Engineer: The target is the RNase A-like domain-containing protein from Streptomyces, and the binder is a 68-residue minibinder.
Target sequence: MTAGNAFPGVAHTLDEHVGISDARAIELAGRKSSGRNSVFVDHSTAQQVADYAVAFNKTRIKNWLRGSQQQLPFSGRFGANTSLGNTFYADGTRVATGNGYFIQLTRAKGHPGGFYISTLYPK
Starting binder sequence: SEEVRQALSSAYQQIKNKNFSQAKKSIEDAEKYLEELEKEGDPASAQQIELFKAALKNAKKLLEEESQ

In silico complex, binder last:
């Protein structure tokens, strides 16, 4: 039942990957073991990627929901656009992403559809 | 501007490896190079300078937190 909800359970995405300042993105990059943090160009782009990722992967998600694994991570590509956002590095560099995304779903009893999006970022 | 980036990158690497004295030196170098970059007064560098300032502030904060 993710239908009707634009952005169910995007806790890390809202805090780390959407609508944050460049300075905040650099701060996050410095705290991550990867040394980087990417940010969508805007909320609308993040929402379209989320909707697409869930719709395009319906069979994968259905099979996962029938199992017992708590989280479902996967990657994909969105649209013909060449850049979904920017990757920030701890040293202050900012590099445009391509059209790739990473998404993680987390099982959640009581949520419409049985899961929420726990992580979503461009890459 | 490459000098600033390399000093900041070294500072973060040294903090991750717990080389706090060397990290402090790299931060000081980054400050020096950033001051030199600002003195050049090139308007084309303004955005990059602001990103370097944010990175420098964060490196100092992280060094303080990690070295406790």
């Amino acid at each position: 039942m993710t239908a009707g909800n634009a952005f169910p359970g995007v806790a890390h995405t809202l805090d780390e990957h959407v609508g944050i300042s460049d300075a905040r993105a650099i701060e996050l990059a410095g705290r991550k073991s990867s040394g980087r943090n990417s940010v969508f160009v805007d909320h609308s782009t993040a929402q379209q990627v989320a909707d697409y990722a869930v719709a395009f992967n319906k069979t994968r998600i259905k099979n996962w929901l029938r199992g017992s694994q708590q989280q479902l991570p996967f990657s994909g590509r969105f649209g013909a656009n060449t850049s979904l956002g920017n990757t920030f590095y701890a040293d202050g560099t900012r590099v445009a992403t391509g059209n790739g995304y990473f998404i993680q779903l987390t099982r959640a009893k009581g949520h419409p559809g049985g899961f929420y999006i726990s992580t979503l970022y461009p890459k | 501007s490459e000098e600033v980036r390399q000093a900041l990158s070294s500072a973060y690497q040294q903090i991750k490896n717990k080389n706090f004295s060397q990290a402090k030196k790299s931060i000081e170098d980054a400050e020096k190079y950033l001051e030199e970059l600002e003195k050049e007064g090139d308007p084309a560098s303004a955005q990059q300078i602001e990103l370097f300032k944010a990175a420098l502030k964060n490196a100092k904060k992280l060094l303080e937190e990690e070295s406790q």
Both the structures and the effects on binding discussed here are computed by a prediction model; they are plausible estimates, and none has been measured. The first mutation is K61R, in the binder's helix 3. What happens to the starting design?

Analyst: Predicted affinity decreases sharply, so the starting design remains the running best. There, the binder's K61 forms a salt bridge with the target's E27 while sitting near the target's R31, which is also positive. R61 keeps the charge, but the model can't place it reliably. Since charge is conserved, the contacts don't explain so large a drop.

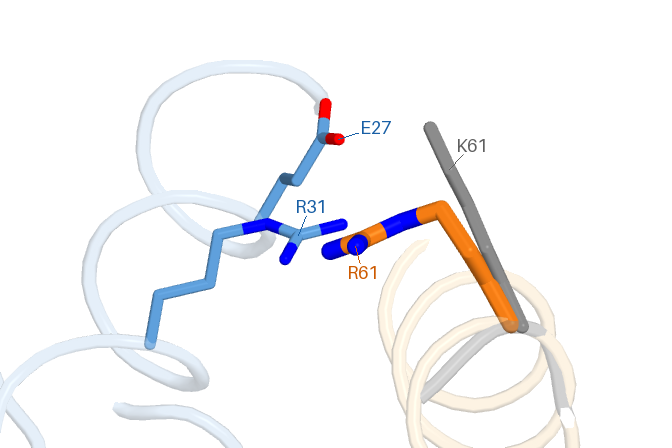
Close-up of K61R laid onto the earlier design's pose, with the old side chain in gray, the new one in orange and the target's E27 and R31 in blue. Only one of the repeated predictions is pictured each time, with dashes for its possible hydrogen bonds; the text follows the consensus of the predictions, so the two can differ.

Engineer: Next is L51V + E65D, again on the starting design. Both residues are in helix 3, and both side chains get shorter.

Analyst: This pair is predicted to bind less well, and the running best doesn't change. L51 packs against the target's D22, I26 and G92, while E65 forms a salt bridge with the target's R31. Neither replacement has a dependable predicted position. Valine offers less surface for packing and aspartate has a shorter reach, so either could plausibly contribute, but the design can't say which one matters.

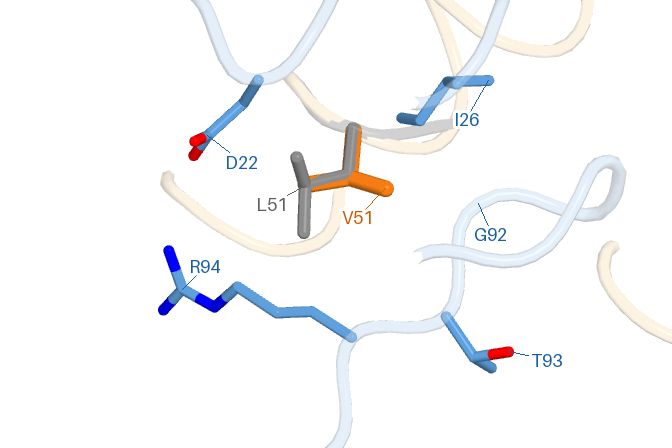
Close-up of L51V laid onto the earlier design's pose, with the target's D22, I26, G92, T93 and R94.

Engineer: What about L51N alone, which puts a polar side chain at that same helix 3 position?

Analyst: A large decrease in predicted affinity, and the starting design is still the one to build on. L51 gives the binder a greasy contact with the target's I26, flanked by D22 and G92. The model finds no trustworthy placement for N51. A likely reason is that a polar amide is a poor substitute for leucine against isoleucine.

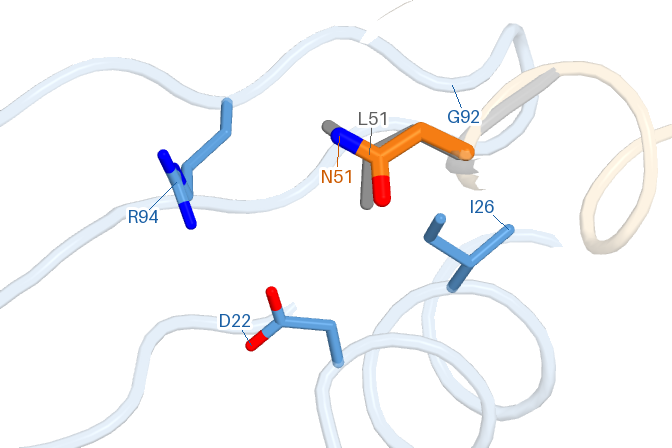
Close-up of L51N laid onto the earlier design's pose, with the target's D22, I26, G92 and R94.

Engineer: Now Y12H + K61R. Position 12 is in helix 1, facing the target, and K61R returns with a partner.

Analyst: Predicted affinity increases by a large margin, and this design becomes the running best. Y12 packs on the target's G30 and A90. H12 still packs on A90 and adds a hydrogen bond to that residue's backbone. R61 now has a clear predicted place, keeping the salt bridge with E27 and the nearby like charge of R31, and the binder's L62 gains packing on G30. Histidine is smaller than tyrosine and can still hydrogen-bond, which may suit this spot. K61R alone fares badly on the start, so the gain appears to depend on Y12H, though Y12H is never seen by itself.

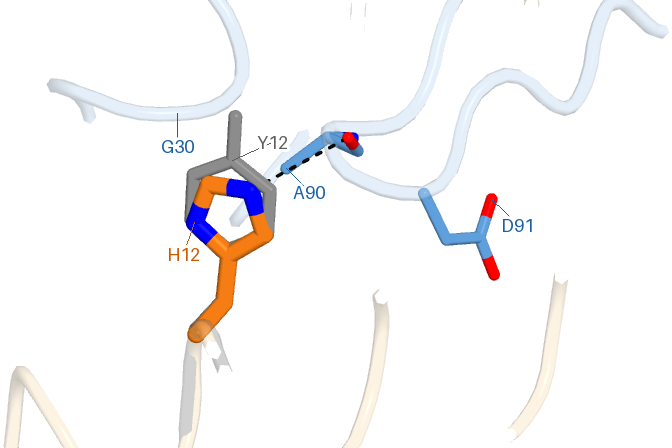
Close-up of Y12H, with the target's G30, A90 and D91.

Engineer: On that new running best, K16M swaps a charged residue for a greasy one, further along helix 1.

Analyst: Predicted affinity falls steeply, so the Y12H + K61R design stays in front. K16 makes only a glancing contact with the target's S33. M16 instead packs on the target's F7, V54 and A55, but in a different pose, with the binder sitting elsewhere on the target. One inference is that a new greasy side chain favors a competing way of docking, at the expense of the original interface.

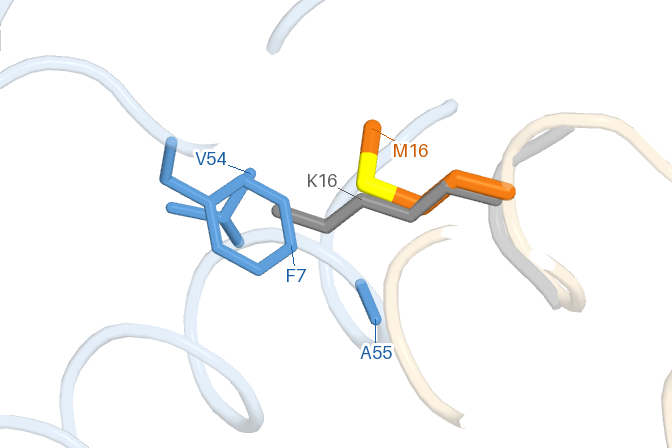
Close-up of K16M, with the old binder laid onto the new pose and the target's F7, V54 and A55.

Engineer: A54G trims a single methyl group from helix 3. Does the running best tolerate it?

Analyst: No, the predicted loss is large and the mutation is dropped. A54 packs on the target's A23, a small-on-small contact. G54 has no side chain to offer there, and its position is uncertain in the model. Glycine also tends to loosen helices, so lost packing and lost helix stability are both possible causes.

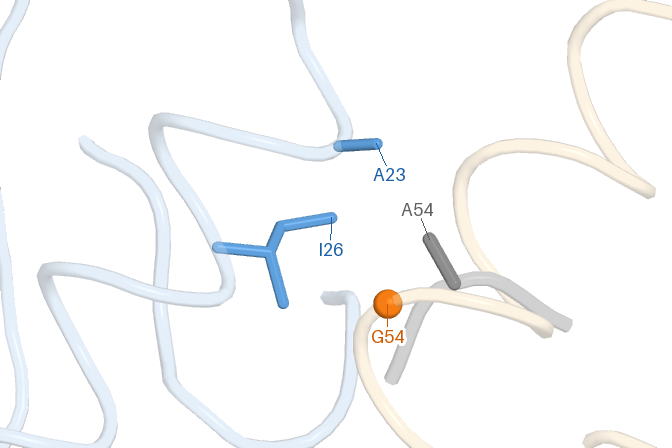
Close-up of A54G, with the target's A23 and I26.

Engineer: The neighboring residue goes the other way in A55L, from small to bulky, still in helix 3.

Analyst: Here too predicted affinity drops heavily, and the running best stands. A55 packs on the target's D91. L55 can't be placed with confidence, so its contacts are unknown. The simplest inference is size: leucine may be too large for a place that alanine fills, and it brings more grease toward a charged aspartate.

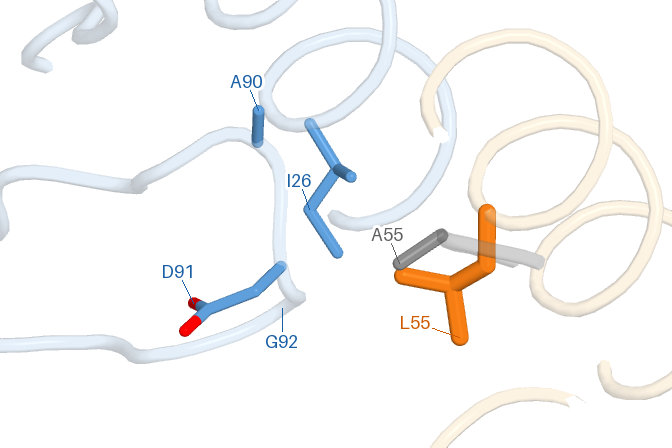
Close-up of A55L, with the target's I26, A90, D91 and G92.

Engineer: Q47E, in helix 3, changes a neutral side chain into a negative one of nearly the same size.

Analyst: Predicted affinity increases, and Q47E joins Y12H + K61R in the running best. Q47 hydrogen-bonds to the target's R94; E47 forms a salt bridge with it. There are costs: E47 sits near the target's D22, also negative, and L51 loses its packing on G92. The opposite charge facing R94 probably outweighs them.

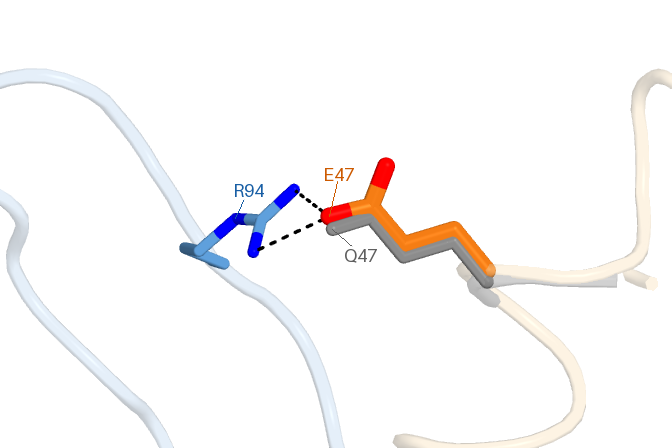
Close-up of Q47E, with the target's R94.

Engineer: Helix 1 again, near its start: R5Y trades a positive charge for an aromatic ring.

Analyst: That costs a great deal of predicted affinity, and the running best is kept. R5 packs on the target's D91 and forms a salt bridge with it. Y5 merely grazes T93, and the whole pose shifts. H12 picks up packing on D91, L51 on A23 and A54 on I26, but L8 loses D91, E47 loses its salt bridge with R94, and Q48 loses its hydrogen bond to the backbone of G92. Tyrosine has no positive charge to answer D91, which is a likely part of the problem.

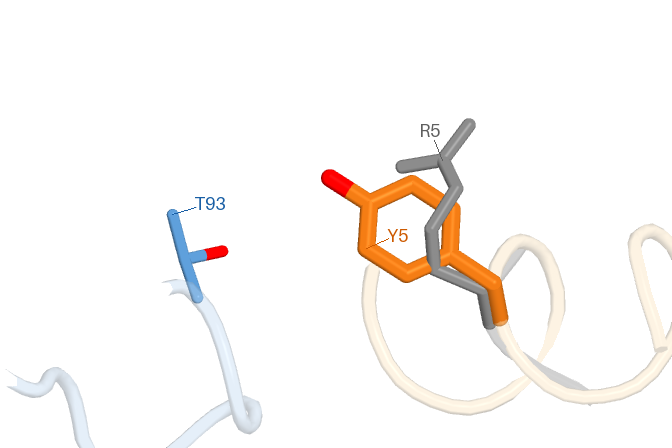
Close-up of R5Y, with the old binder laid onto the new pose and the target's T93.

Engineer: R5E + A55N reverses the charge at position 5 and puts a polar residue at position 55. How does the pair compare with the running best?

Analyst: Much worse by prediction, so neither mutation is carried forward. R5 and A55 both contact D91 in the running best, and the model settles on no firm position for E5 or N55. A negative glutamate would be expected to repel the target's D91, but with two changes made together the loss can't be assigned to one.

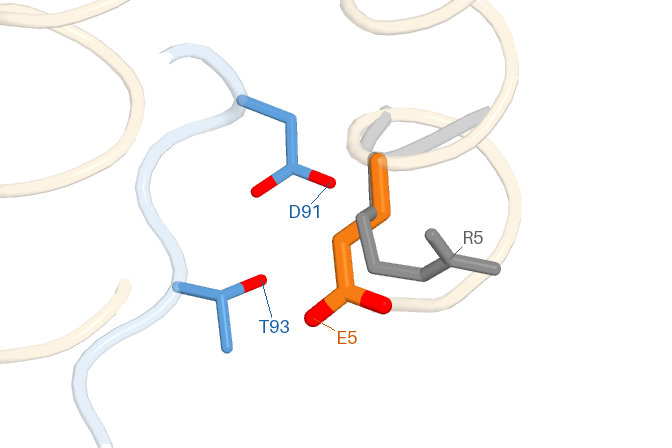
Close-up of R5E laid onto the earlier design's pose, with the target's D91 and T93.

Engineer: And R5K, which keeps the positive charge?

Analyst: Predicted affinity decreases, though less drastically than with R5Y, and arginine is retained. K5 still packs on D91 but no longer forms the salt bridge. The binder's S9 gains a hydrogen bond to D91, which evidently doesn't make up the difference. It seems that positive charge alone is not enough here, and that arginine's larger, flatter charged group fits better.

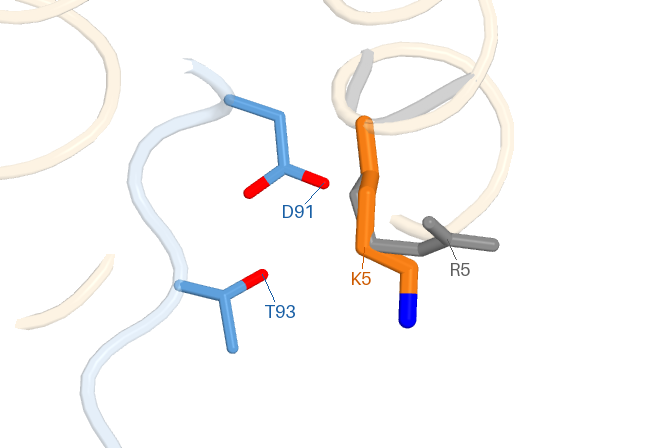
Close-up of R5K, with the target's D91 and T93.

Engineer: R5H is a shorter side chain at the same place, and only sometimes charged.

Analyst: Another large predicted decrease leaves R5 in the running best. In place of the arginine's packing and salt bridge with D91, H5 has no position the model trusts. Histidine is shorter and mostly neutral at ordinary pH, so it is probably a weak partner for the aspartate.

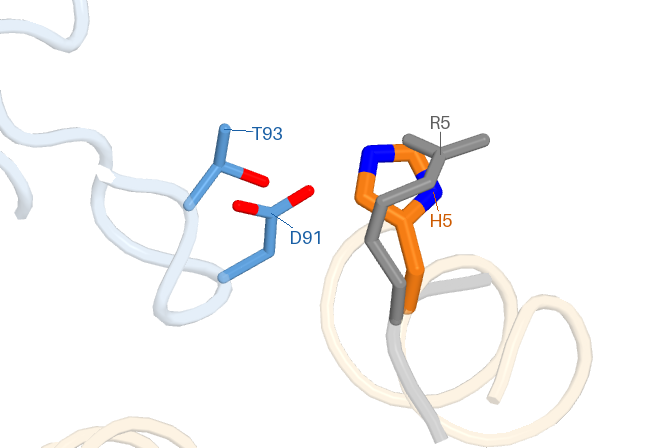
Close-up of R5H, with the target's D91 and T93.

Engineer: Position 12 comes up again with H12S, a much smaller polar residue in helix 1.

Analyst: The model predicts a severe loss of affinity, and H12 stays. H12 packs on the target's A90 and hydrogen-bonds to its backbone; S12 scarcely reaches A90. Serine is polar too, so the missing bulk is the likelier explanation.

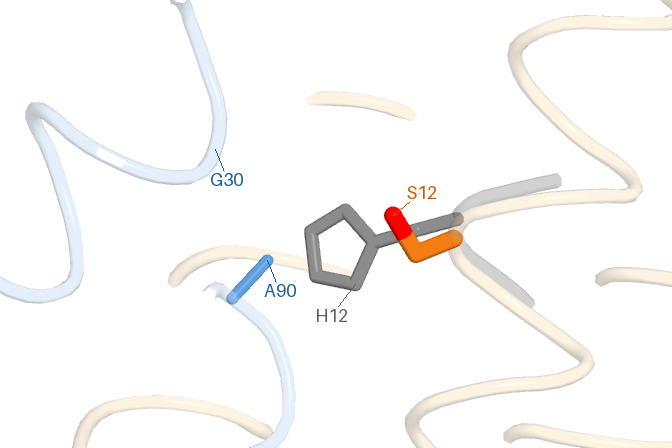
Close-up of H12S, with the target's G30 and A90.

Engineer: D42N removes a negative charge from a binder loop.

Analyst: Predicted affinity is essentially unchanged, and the running best keeps D42. Neither D42 nor N42 makes a lasting contact with the target, which fits the flat result.

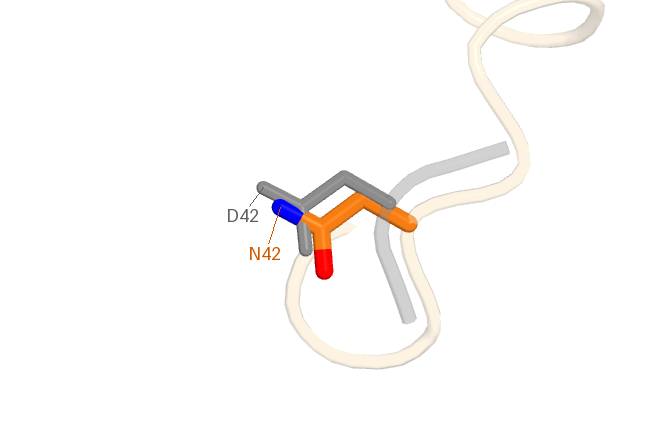
Close-up of D42N, with no target residue near enough to be drawn.

Engineer: L62F enlarges a greasy side chain toward the end of helix 3.

Analyst: No real change in predicted affinity, so L62 remains. L62 lightly touches the target's G30 and R31, while F62 lightly touches only G30. H12 loses its hydrogen bond to the backbone of A90, apparently without a penalty. A residue at the margin of the interface can plausibly be swapped for another greasy one at little cost.

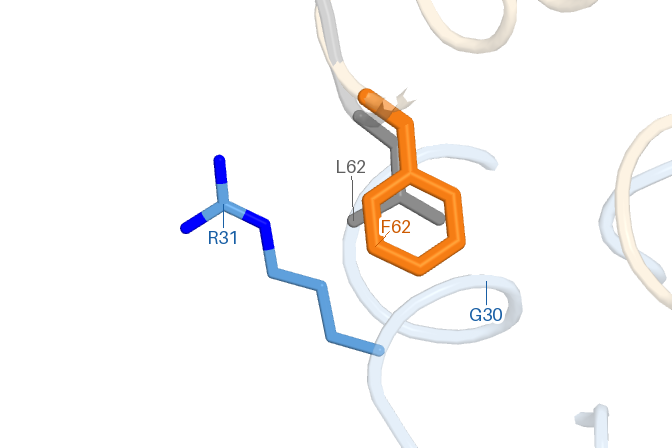
Close-up of L62F, with the target's G30 and R31.

Engineer: In N58A, a polar helix 3 residue becomes a small nonpolar one.

Analyst: Predicted affinity increases, and N58A is added to the running best. N58 and A58 both pack on the target's E27. Elsewhere, H12 loses its hydrogen bond to A90's backbone, and E47 is no longer close to D22, easing a like-charge clash. The contacts explain the gain only partly; perhaps alanine helps by packing without burying a polar group that has no partner.

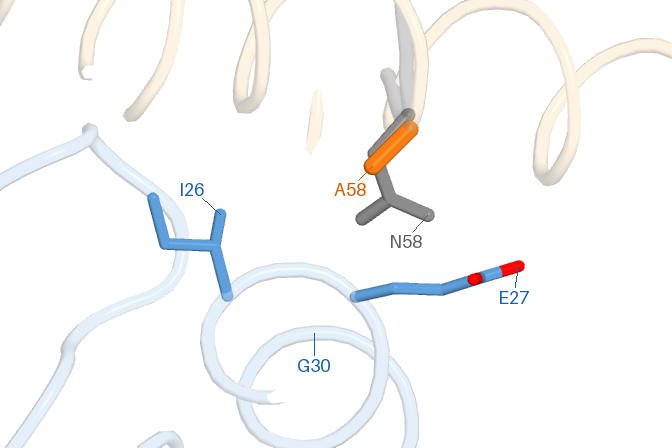
Close-up of N58A, with the target's I26, E27 and G30.

Engineer: L8V trims a greasy residue in helix 1 of that updated design.

Analyst: Predicted affinity holds steady, and L8 is kept. Both L8 and V8 pack on the target's D91. A55 gains packing on D91, but E47 comes near D22 again and L62 loses R31. Since either side chain keeps the main contact, the small difference in size seems not to matter.

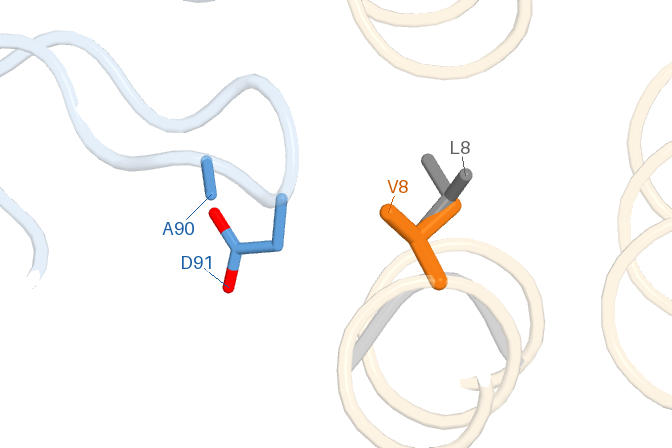
Close-up of L8V, with the target's A90 and D91.

Engineer: Finally for helix 3, R61N removes the positive charge at position 61.

Analyst: The predictions barely separate the two, so the running best keeps R61. R61 forms a salt bridge with the target's E27, and N61 has no lasting contact. That salt bridge appears to add little, perhaps because it lies at the edge and R31 is a positive neighbor.

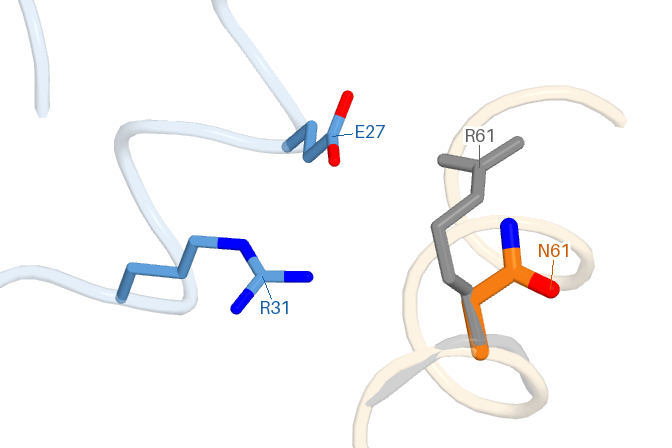
Close-up of R61N, with the target's E27 and R31.

Engineer: Which design is best overall, and how does it compare with the start?

Analyst: It is the start plus Y12H + K61R + Q47E + N58A, with a large predicted increase in affinity over the starting design.
Final binder sequence: SEEVRQALSSAHQQIKNKNFSQAKKSIEDAEKYLEELEKEGDPASAEQIELFKAALKAAKRLLEEESQ

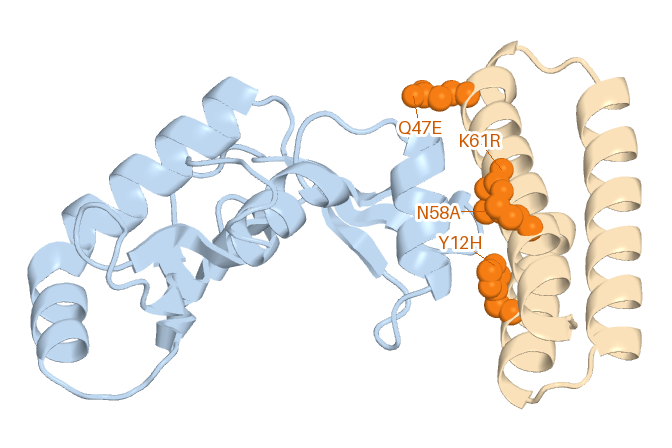
The whole final complex, with the target in pale blue, the binder in pale orange and the side chains that differ from the start as orange spheres.

Engineer: What does this target want from a binder, then?

Analyst: The predictions favor two helices that match a patch of mixed charge around a small greasy center. In helix 1, position 5 wants arginine: in the final model it packs on the target's D91 and hydrogen-bonds to T93, and lysine, histidine and tyrosine all fare worse. Position 8 accepts leucine or valine against D91. Position 12 favors histidine packed on A90; serine is too little, and the advantage over tyrosine is seen only alongside K61R.

In helix 3, position 47 favors glutamate, opposite R94. Leucine at 51 covers D22, I26 and R94, and asparagine there is costly; valine looks poor too, but is tried only with E65D. Position 54 needs alanine's small side chain against A23, not glycine, and 55 doesn't welcome leucine. Alanine is preferred over asparagine at 58, beside E27. Q48, bonded to the backbone of G92, and E65, paired with R31, look useful, but neither is tested alone.

Positions 61 and 62 are more forgiving in the later designs, as is loop position 42, which lies off the interface. The things to avoid are losing the arginine at 5, putting polar groups in the greasy center, overfilling tight spots, and adding grease at position 16, where it goes with a different docking pose.